Client: What is the target, and where is its site?

Consultant: It is an eL8/eL30/eS12/Gadd45 domain-containing ribosomal protein from the TACK group of archaea. The site spans helices, strands and loops, with many charged side chains.

Client: The target sequence is: MKDYIRSLSDFMQVVRRTGSAEYGLRSVKKHAGSAKLIITSNDLSQKEISDLEETVKSTRAVLIKLRDIAPAELGRAVGRQHPVRALAIISLGDADLEKFLESVKDLEESGALSVARSARRR

The starting nanobody is: QVQLQESGGGLVQAGGSLRLSCAASGTIFSSDGFGWYRQAPGKQREWVAGIGSSGRTSYADFVKGRFTISRDNAKNTVFLQMNSLKPEDTAVYYCNRIMVFANSSDSPWGKGTQVTVSS

Predicted starting complex, target first:
Amino acid sequence: MKDYIRSLSDFMQVVRRTGSAEYGLRSVKKHAGSAKLIITSNDLSQKEISDLEETVKSTRAVLIKLRDIAPAELGRAVGRQHPVRALAIISLGDADLEKFLESVKDLEESGALSVARSARRR
Amino acid sequence: QVQLQESGGGLVQAGGSLRLSCAASGTIFSSDGFGWYRQAPGKQREWVAGIGSSGRTSYADFVKGRFTISRDNAKNTVFLQMNSLKPEDTAVYYCNRIMVFANSSDSPWGKGTQVTVSS
């Protein structure tokens, strides 16, 4: 279950070099309205997840919930020295979000993570 | 159009085993991912295990190597082998398609199959 950790780390290196991100659940909630992508670890409560989903329902943000990655592992994957419960990518820079989403499609199909776009109802 | 029928539940003593089956019809089985979920009384339904169209498997942390998900595309069937069962595994177990891109059409839940583990 570690294959997408490499993909995530590679993606985040580009974001760190050419874009911007916010780390930690409080900071993510503060900046959720302007986020392109929000990624959560496996330790958020249902209420914490629901709060994020509500916050991003009127945005175009993509929400990825990792079901098998703990905060310490997520922190290491995204180049941080501490556990990360959630992060928000505010500016992608040169990072390719759709390419990243394609690289984890097999894992989404297995349920290891979920991808939600909280935008418009039809 | 998707129809899912769970079976294989029952009453078993702690430490025992059960094998659940999920027969799927009304869709192209081989191109879909599938998951097992469970719901205990008074709790939210939770994901247990999943298997993608490529055969990649994934498991919730509480499984801890006790459960194995598998699929037989020729029979349009998904299985959940449950070993070393504990009383806390008591729940109704459901299977369902795992949809890519969460805004897909709802996939209705079946009736599920009851698993009861006595201490």

Consultant: Numbering runs sequentially along each chain, and every swap is in the binder. All structures and binding effects here are computed, not measured. Each design is compared with the parent, the best so far.

Client: The starting binder has no reliable pose, so no contacts to assign. With p.Ser58Phe in CDR2 and p.Val100Asp in CDR3, is it a stronger or weaker binder?

Consultant: Weaker, by prediction. There is still no dependable pose to explain why.

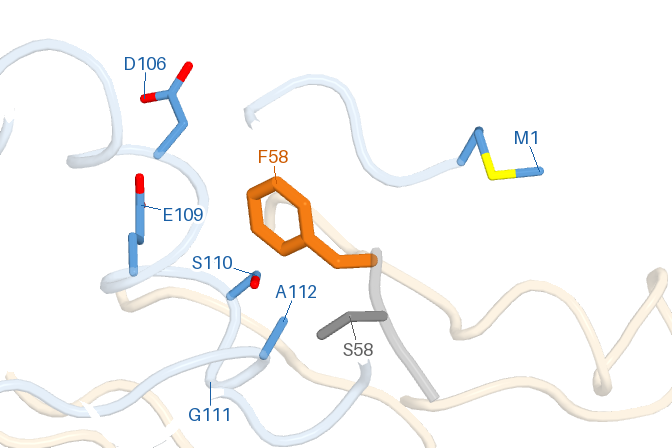
Position 58 with p.Ser58Phe near target Glu109 and Ser110, with the old side chain gray, the new one orange and target residues blue. Each close-up shows one of several predicted models, with close polar atoms joined by dashes; the text goes by what most predictions agree on, which may be fewer bonds.

Client: Do p.Gly33Lys in CDR1, p.Ser58Glu and p.Phe101Trp reduce the hold?

Consultant: Yes, the predicted hold is reduced. Neither version settles on the target, so the cause is unclear.

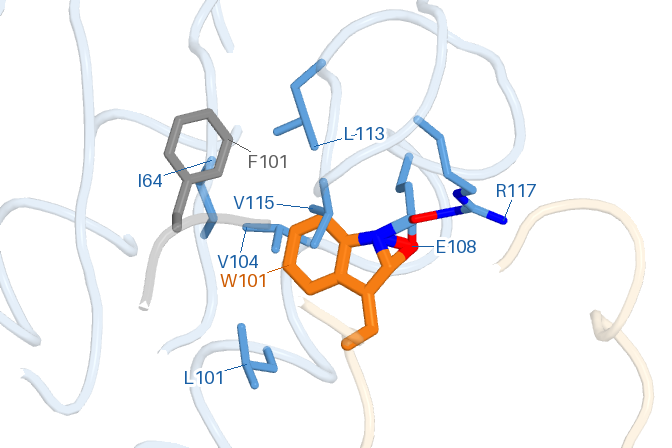
An overlay of p.Phe101Trp near target Glu108, Val115 and Arg117.

Client: Are p.Gly50Ile, p.Ser58Lys and p.Val100Thr bad news for binding?

Consultant: Yes, predicted binding suffers, again without a trustworthy pose. The starting sequence remains the parent.

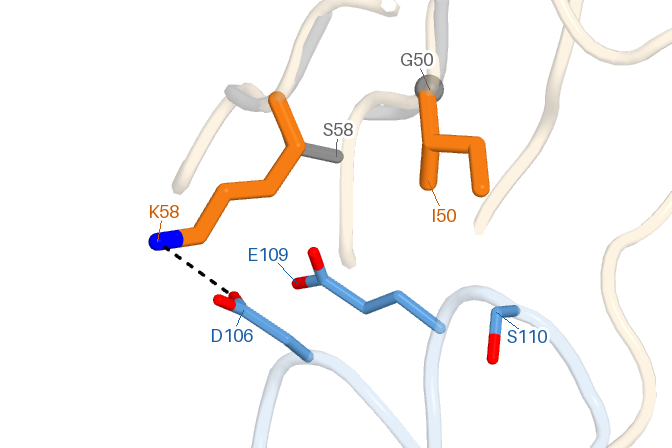
An overlay of p.Ser58Lys and p.Gly50Ile near target Asp106, Glu109 and Ser110.

Client: I can only fund improvements. Do p.Ser54Asn and p.Arg56Val in CDR2, with p.Ser104Thr in CDR3, qualify?

Consultant: They qualify; predicted binding rises greatly, and a pose emerges. Val56 packs against target Asp106, Asn54 grazes target Asp106 and Glu109, and Thr104 brushes target Glu53. Compact valine may fit where a long, flexible arginine does not, although no swap is isolated. This becomes the parent.

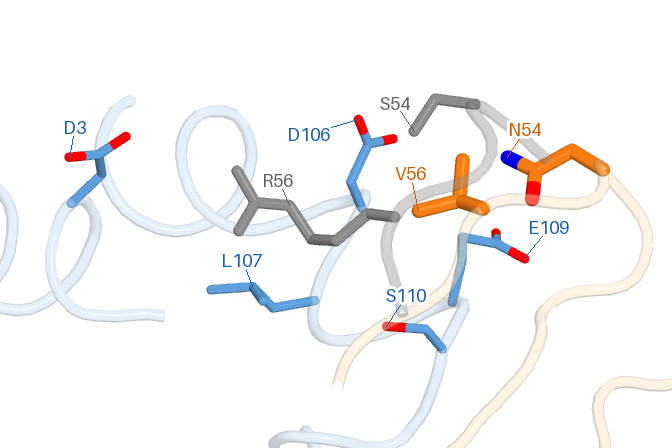
The swaps p.Arg56Val and p.Ser54Asn near target Asp106, Glu109 and Ser110.

Client: Evaluate p.Gly52Thr, p.Val56Arg and p.Thr104Gln. Besides those Val56 and Thr104 contacts, the parent's Gly52 skims target Glu109 and Ser110.

Consultant: A far worse binder in the prediction, with no reliable pose. Restoring arginine may undo the packing at 56, or threonine may crowd the space glycine leaves.

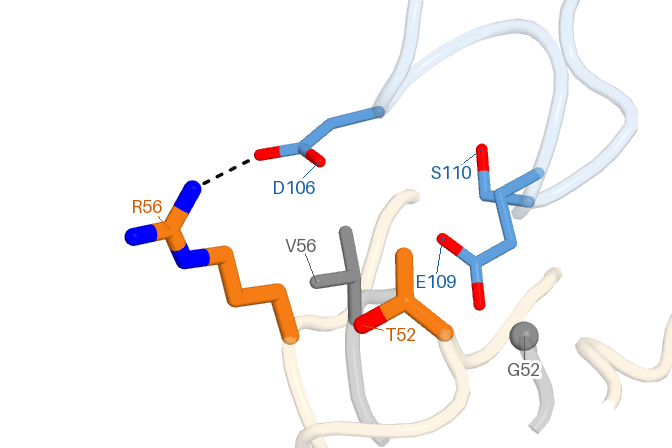
The swaps p.Gly52Thr and p.Val56Arg near target Asp106, Glu109 and Ser110.

Client: What do p.Gly52Asn, p.Ser58His and p.Asp106Gln do? Binder Ser58 hydrogen-bonds to target Ser110, and binder Asp106 lightly touches target Arg67.

Consultant: They sharply weaken predicted binding, and the pose becomes uncertain. Two small residues beside target Ser110 grow, and a negative charge near an arginine disappears; any of these could matter.

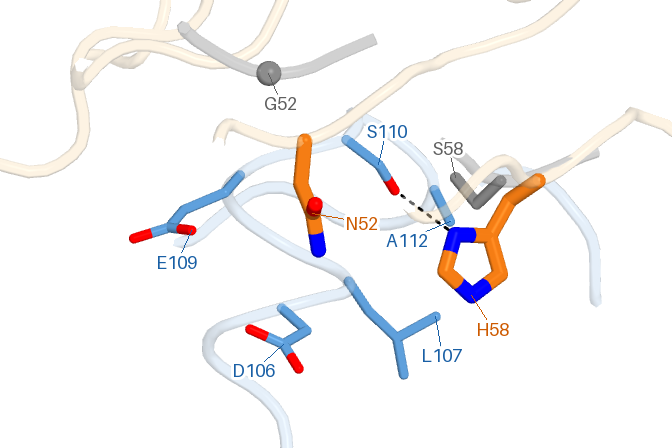
The swaps p.Ser58His and p.Gly52Asn near target Glu109, Ser110 and Ala112.

Client: Binder Ile51 skims target Glu109 and Ser110, and Phe101 grazes target Ala116. Stronger or weaker with p.Ile51Thr and p.Phe101Tyr?

Consultant: Predicted stronger, making this the parent. Thr51 keeps the same light contacts, Tyr101 has no lasting one, and Asn54 now packs against target Glu109. The benefit may be indirect, through how CDR2 sits.

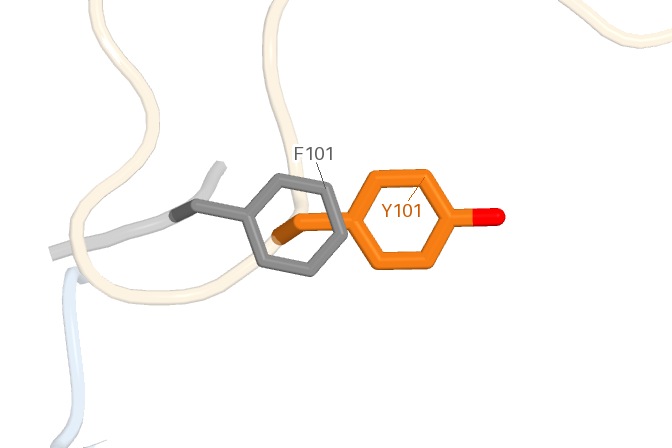
The swap p.Phe101Tyr, with no target residue close enough to draw.

Client: Binder Met99 makes no stable contact, and Ala102 brushes target Ala116 and Arg117. Do p.Met99Pro and p.Ala102Phe loosen the hold?

Consultant: Yes, the modelled hold loosens. Yet Phe102 packs against target Glu53, Val56, Lys57, Leu63 and Ala116 through Ser118, while Pro99 grazes target Arg67. The contacts don't explain the loss; proline or the bulky ring may distort CDR3.

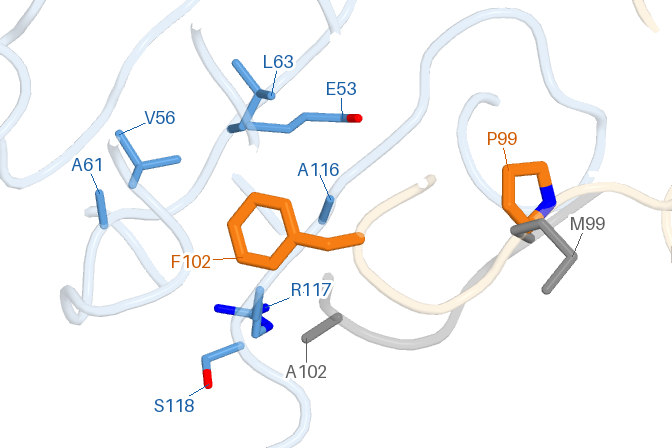
An overlay of p.Ala102Phe and p.Met99Pro near target Glu53, Leu63 and Arg117.

Client: Are p.Thr57Tyr, p.Ile98Ser and p.Ala102Gly bad news? Binder Thr57 just reaches target Ser110, and Ile98 packs against target Ser110 and Gly111.

Consultant: Yes, predicted binding suffers badly. Ser98 hydrogen-bonds to the backbone of target Glu109, Tyr57 has no steady contact, and Gly102 only grazes target Arg117. Asn54 loses its packing, and Ser58 its bond to the target Ser110 backbone. One new hydrogen bond seems a poor exchange for that packing and isoleucine's.

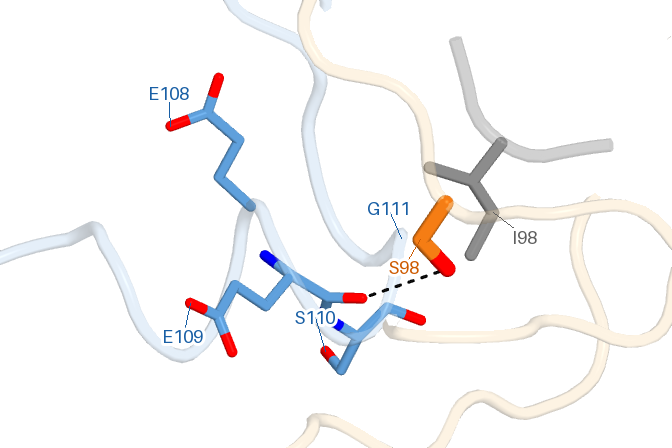
The swap p.Ile98Ser near target Glu108 through Gly111.

Client: Binder Asn54 rests on target Glu109, and Val100 on target Glu108. Do p.Asn54Arg, p.Val100Ser and p.Ala102Gly earn my budget?

Consultant: They don't; predicted binding goes down. Arg54 forms a salt bridge with target Asp106, but Ser100 only brushes target Glu108 and Gly102 loses contact. The pose shifts: binder Ser53 gains hydrogen bonds to target Glu109, and Gln44 moves from target Ser45 to Gln46. Framework Trp47 loses its packing on target Asp68 and its bond to the target Gly111 backbone. Those losses probably outweigh the new polar contacts.

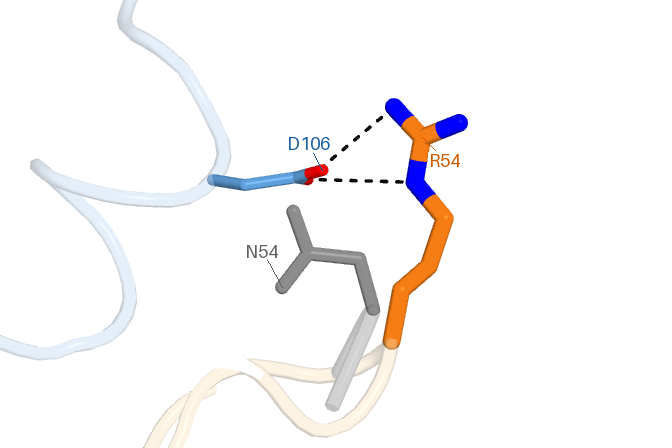
An overlay of p.Asn54Arg near target Asp106.

Client: Evaluate p.Ala102Gly with p.Asn103Glu. Binder Asn103 lightly touches target Lys57, Ala116, Arg117 and Ala119.

Consultant: A much worse binder, as modelled. Neither new residue keeps a contact. Tyr101 gains packing on target Val115, but Trp47 loses its backbone bond and Asn54 its packing. Glycine may make CDR3 too flexible; all three designs carrying it lose, though it is never tested alone.

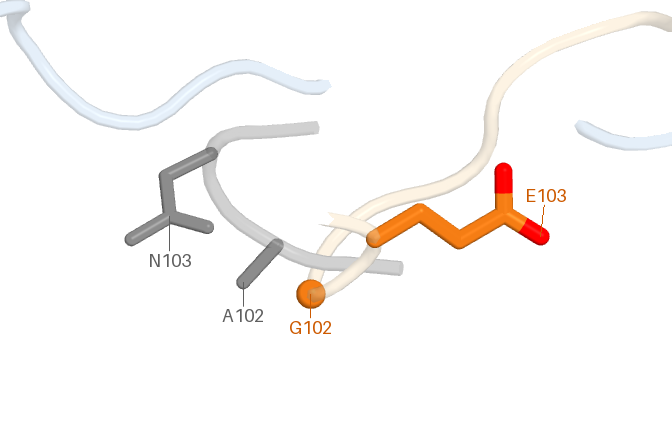
An overlay of p.Ala102Gly and p.Asn103Glu, with no target residue close enough to draw.

Client: Binder Gly50 skims target Ser110, and Tyr59 skims target Asp68. What do p.Gly50Thr, p.Tyr59Lys and p.Asn103Leu do?

Consultant: They greatly weaken predicted binding, leaving no dependable pose. Threonine may crowd target Ser110, and leucine may suit the charged surroundings of 103 poorly.

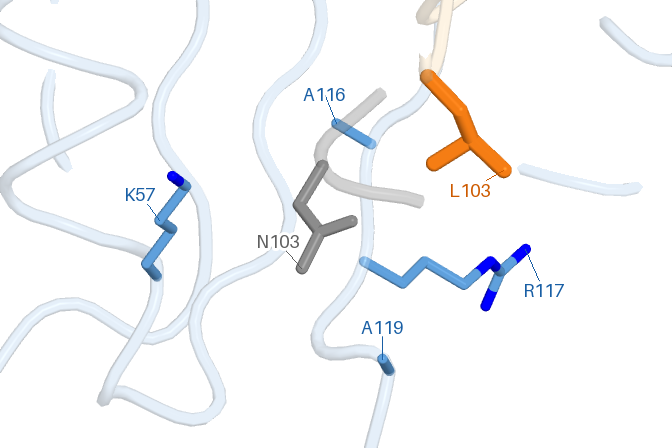
An overlay of p.Asn103Leu near target Lys57, Ala116, Arg117 and Ala119.

Client: The parent's Ser58 hydrogen-bonds to both the side chain and backbone of target Ser110. Stronger or weaker with p.Ser58Ala and p.Asn103Asp?

Consultant: Far weaker, by prediction, and the pose is unresolved. Alanine lacks serine's hydroxyl, a plausible cause, though Asp103 may contribute.

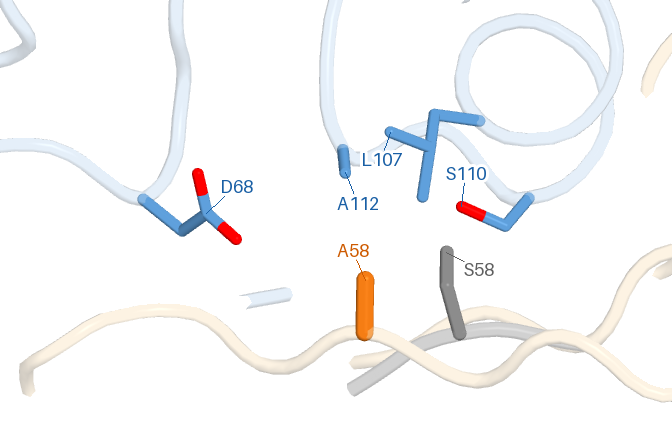
The swap p.Ser58Ala near target Asp68, Leu107, Ser110 and Ala112.

Client: Do p.Asn54Arg, p.Val56Arg and p.Ile98Glu reduce the hold? The parent's three residues pack against target Asp106 and Glu109 through Gly111.

Consultant: Yes, the predicted hold falls steeply, with no credible pose. Arginines look complementary to this acidic patch, but close fit may matter more, and Glu98 brings negative charge near target glutamates.

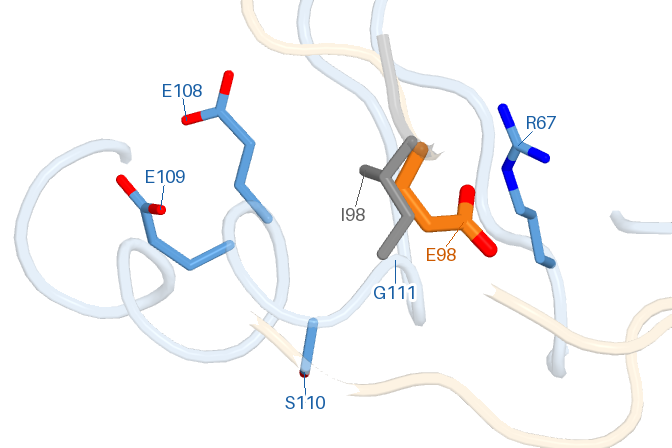
An overlay of p.Ile98Glu near target Arg67 and Glu108 through Gly111.

Client: Binder Val56 lies against target Asp106 and Ser110, and Ile98 against target Ser110 and Gly111. Are p.Val56Tyr, p.Ile98Tyr and p.Asn103Trp bad news?

Consultant: Yes, very bad for predicted binding, and no pose is reliable. Large aromatic rings may overfill spaces that suit smaller side chains.

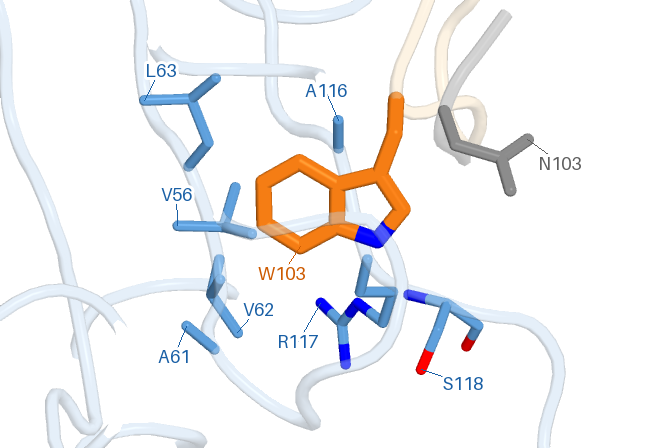
The swap p.Asn103Trp near target Leu63, Ala116 and Arg117.

Client: Binder Gly50 and Gly52 skim target Ser110, and Val100 meets target Glu108. Do p.Gly50Asp, p.Gly52Asn and p.Val100Tyr qualify for funding?

Consultant: They don't; predicted binding drops sharply and the pose is indeterminate. The glycines may be what lets CDR2 approach closely, though Tyr100 could also be too large.

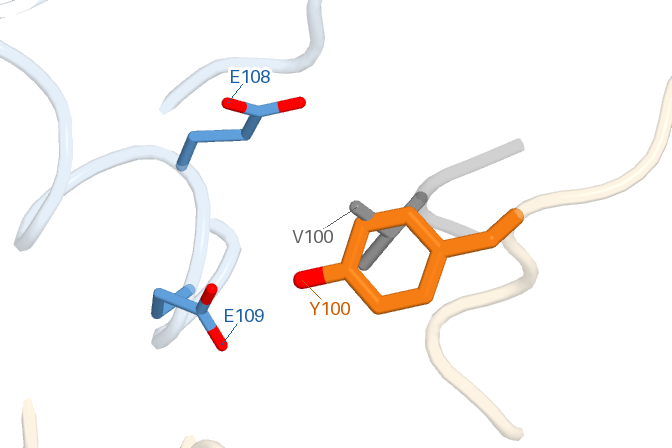
An overlay of p.Val100Tyr near target Glu108 and Glu109.

Client: Evaluate p.Thr51Gln, p.Val100Leu and p.Asn103Glu. The parent's Thr51 grazes target Glu109 and Ser110, Val100 packs against target Glu108, and Asn103 brushes target Lys57 and the Arg117 region.

Consultant: A better binder in the prediction, and the new parent. Gln51 keeps the light contacts, Leu100 packs against both target Glu108 and Glu109, and Glu103 packs against target Lys57. Ser58 gives up its backbone bond. Leucine's extra reach and glutamate's charge near lysine may help. Glu103 also appears in a losing design alongside Gly102, so its value may depend on its neighbors.

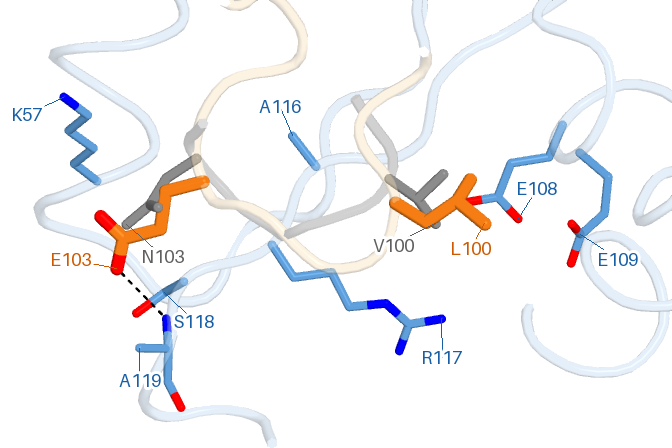
The swaps p.Asn103Glu and p.Val100Leu near target Lys57, Glu108 and Glu109.

Client: What do p.Gln51Trp, p.Val56His and p.Tyr101Met do? Gln51 has those light contacts, Val56 rests on target Asp106, and Tyr101 just reaches target Arg122.

Consultant: They weaken predicted binding severely, with no trustworthy pose. The rings at 51 and 56 may disrupt the CDR2 fit, but the swaps cannot be separated.

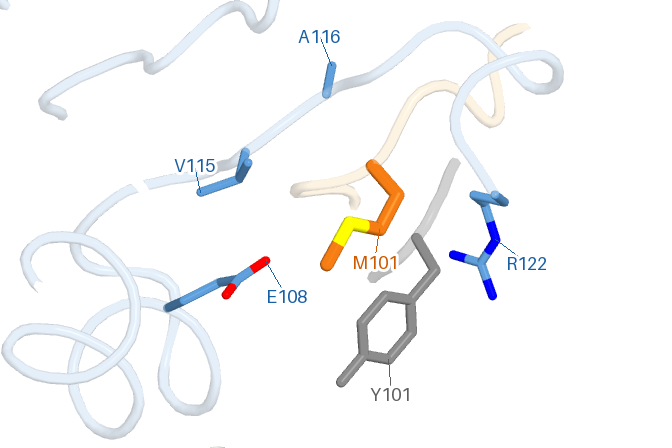
An overlay of p.Tyr101Met near target Glu108, Val115, Ala116 and Arg122.

Client: Which design is best overall?

Consultant: The one carrying p.Ile51Gln, p.Ser54Asn, p.Arg56Val, p.Val100Leu, p.Phe101Tyr, p.Asn103Glu and p.Ser104Thr relative to the start. It is predicted to bind far better, with moderate confidence in its interface.

Its sequence is: QVQLQESGGGLVQAGGSLRLSCAASGTIFSSDGFGWYRQAPGKQREWVAGQGSNGVTSYADFVKGRFTISRDNAKNTVFLQMNSLKPEDTAVYYCNRIMLYAETSDSPWGKGTQVTVSS

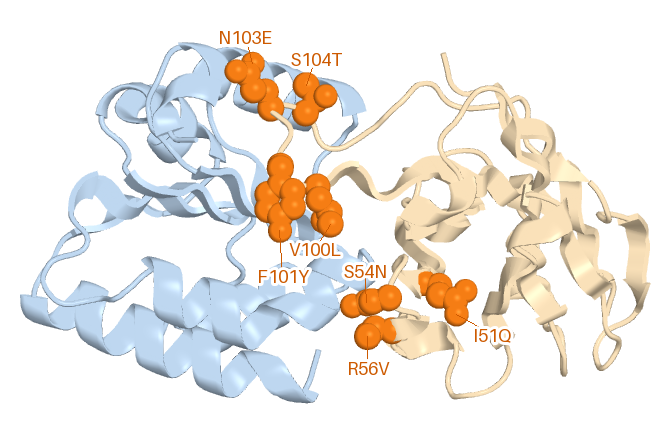
The whole final complex, with the target pale blue, the binder pale orange and side chains that differ from the start as orange spheres.

Client: What does this target want from a binder?

Consultant: The predictions favor a close fit around target Asp106 through Ala112. That means compact valine at binder 56, aliphatic isoleucine and leucine at 98 and 100, serine at 58 to hydrogen-bond with target Ser110, and glycines at 50 and 52.

The framework contributes too. Binder Trp47 packs against target Arg67, Asp68, Gly111 and Ala112 and bonds to the Gly111 backbone, while Gln44 bonds to the backbone of target Asp43 and Ser45. Binder Asp61 makes a backbone hydrogen bond to target Asp68, despite like charges on target Asp68 and Glu73. Acidic side chains suit the basic spots: binder Asp106 forms salt bridges with target Lys65 and Arg67, and Glu103 meets target Lys57.

The predictions disfavor designs with rings or arginine at binder 56, glycine at 102, or replacements at 50, 52, 58 and 98. Because swaps always come in groups, these are tendencies. Above all, avoid trading established packing for an isolated salt bridge or hydrogen bond.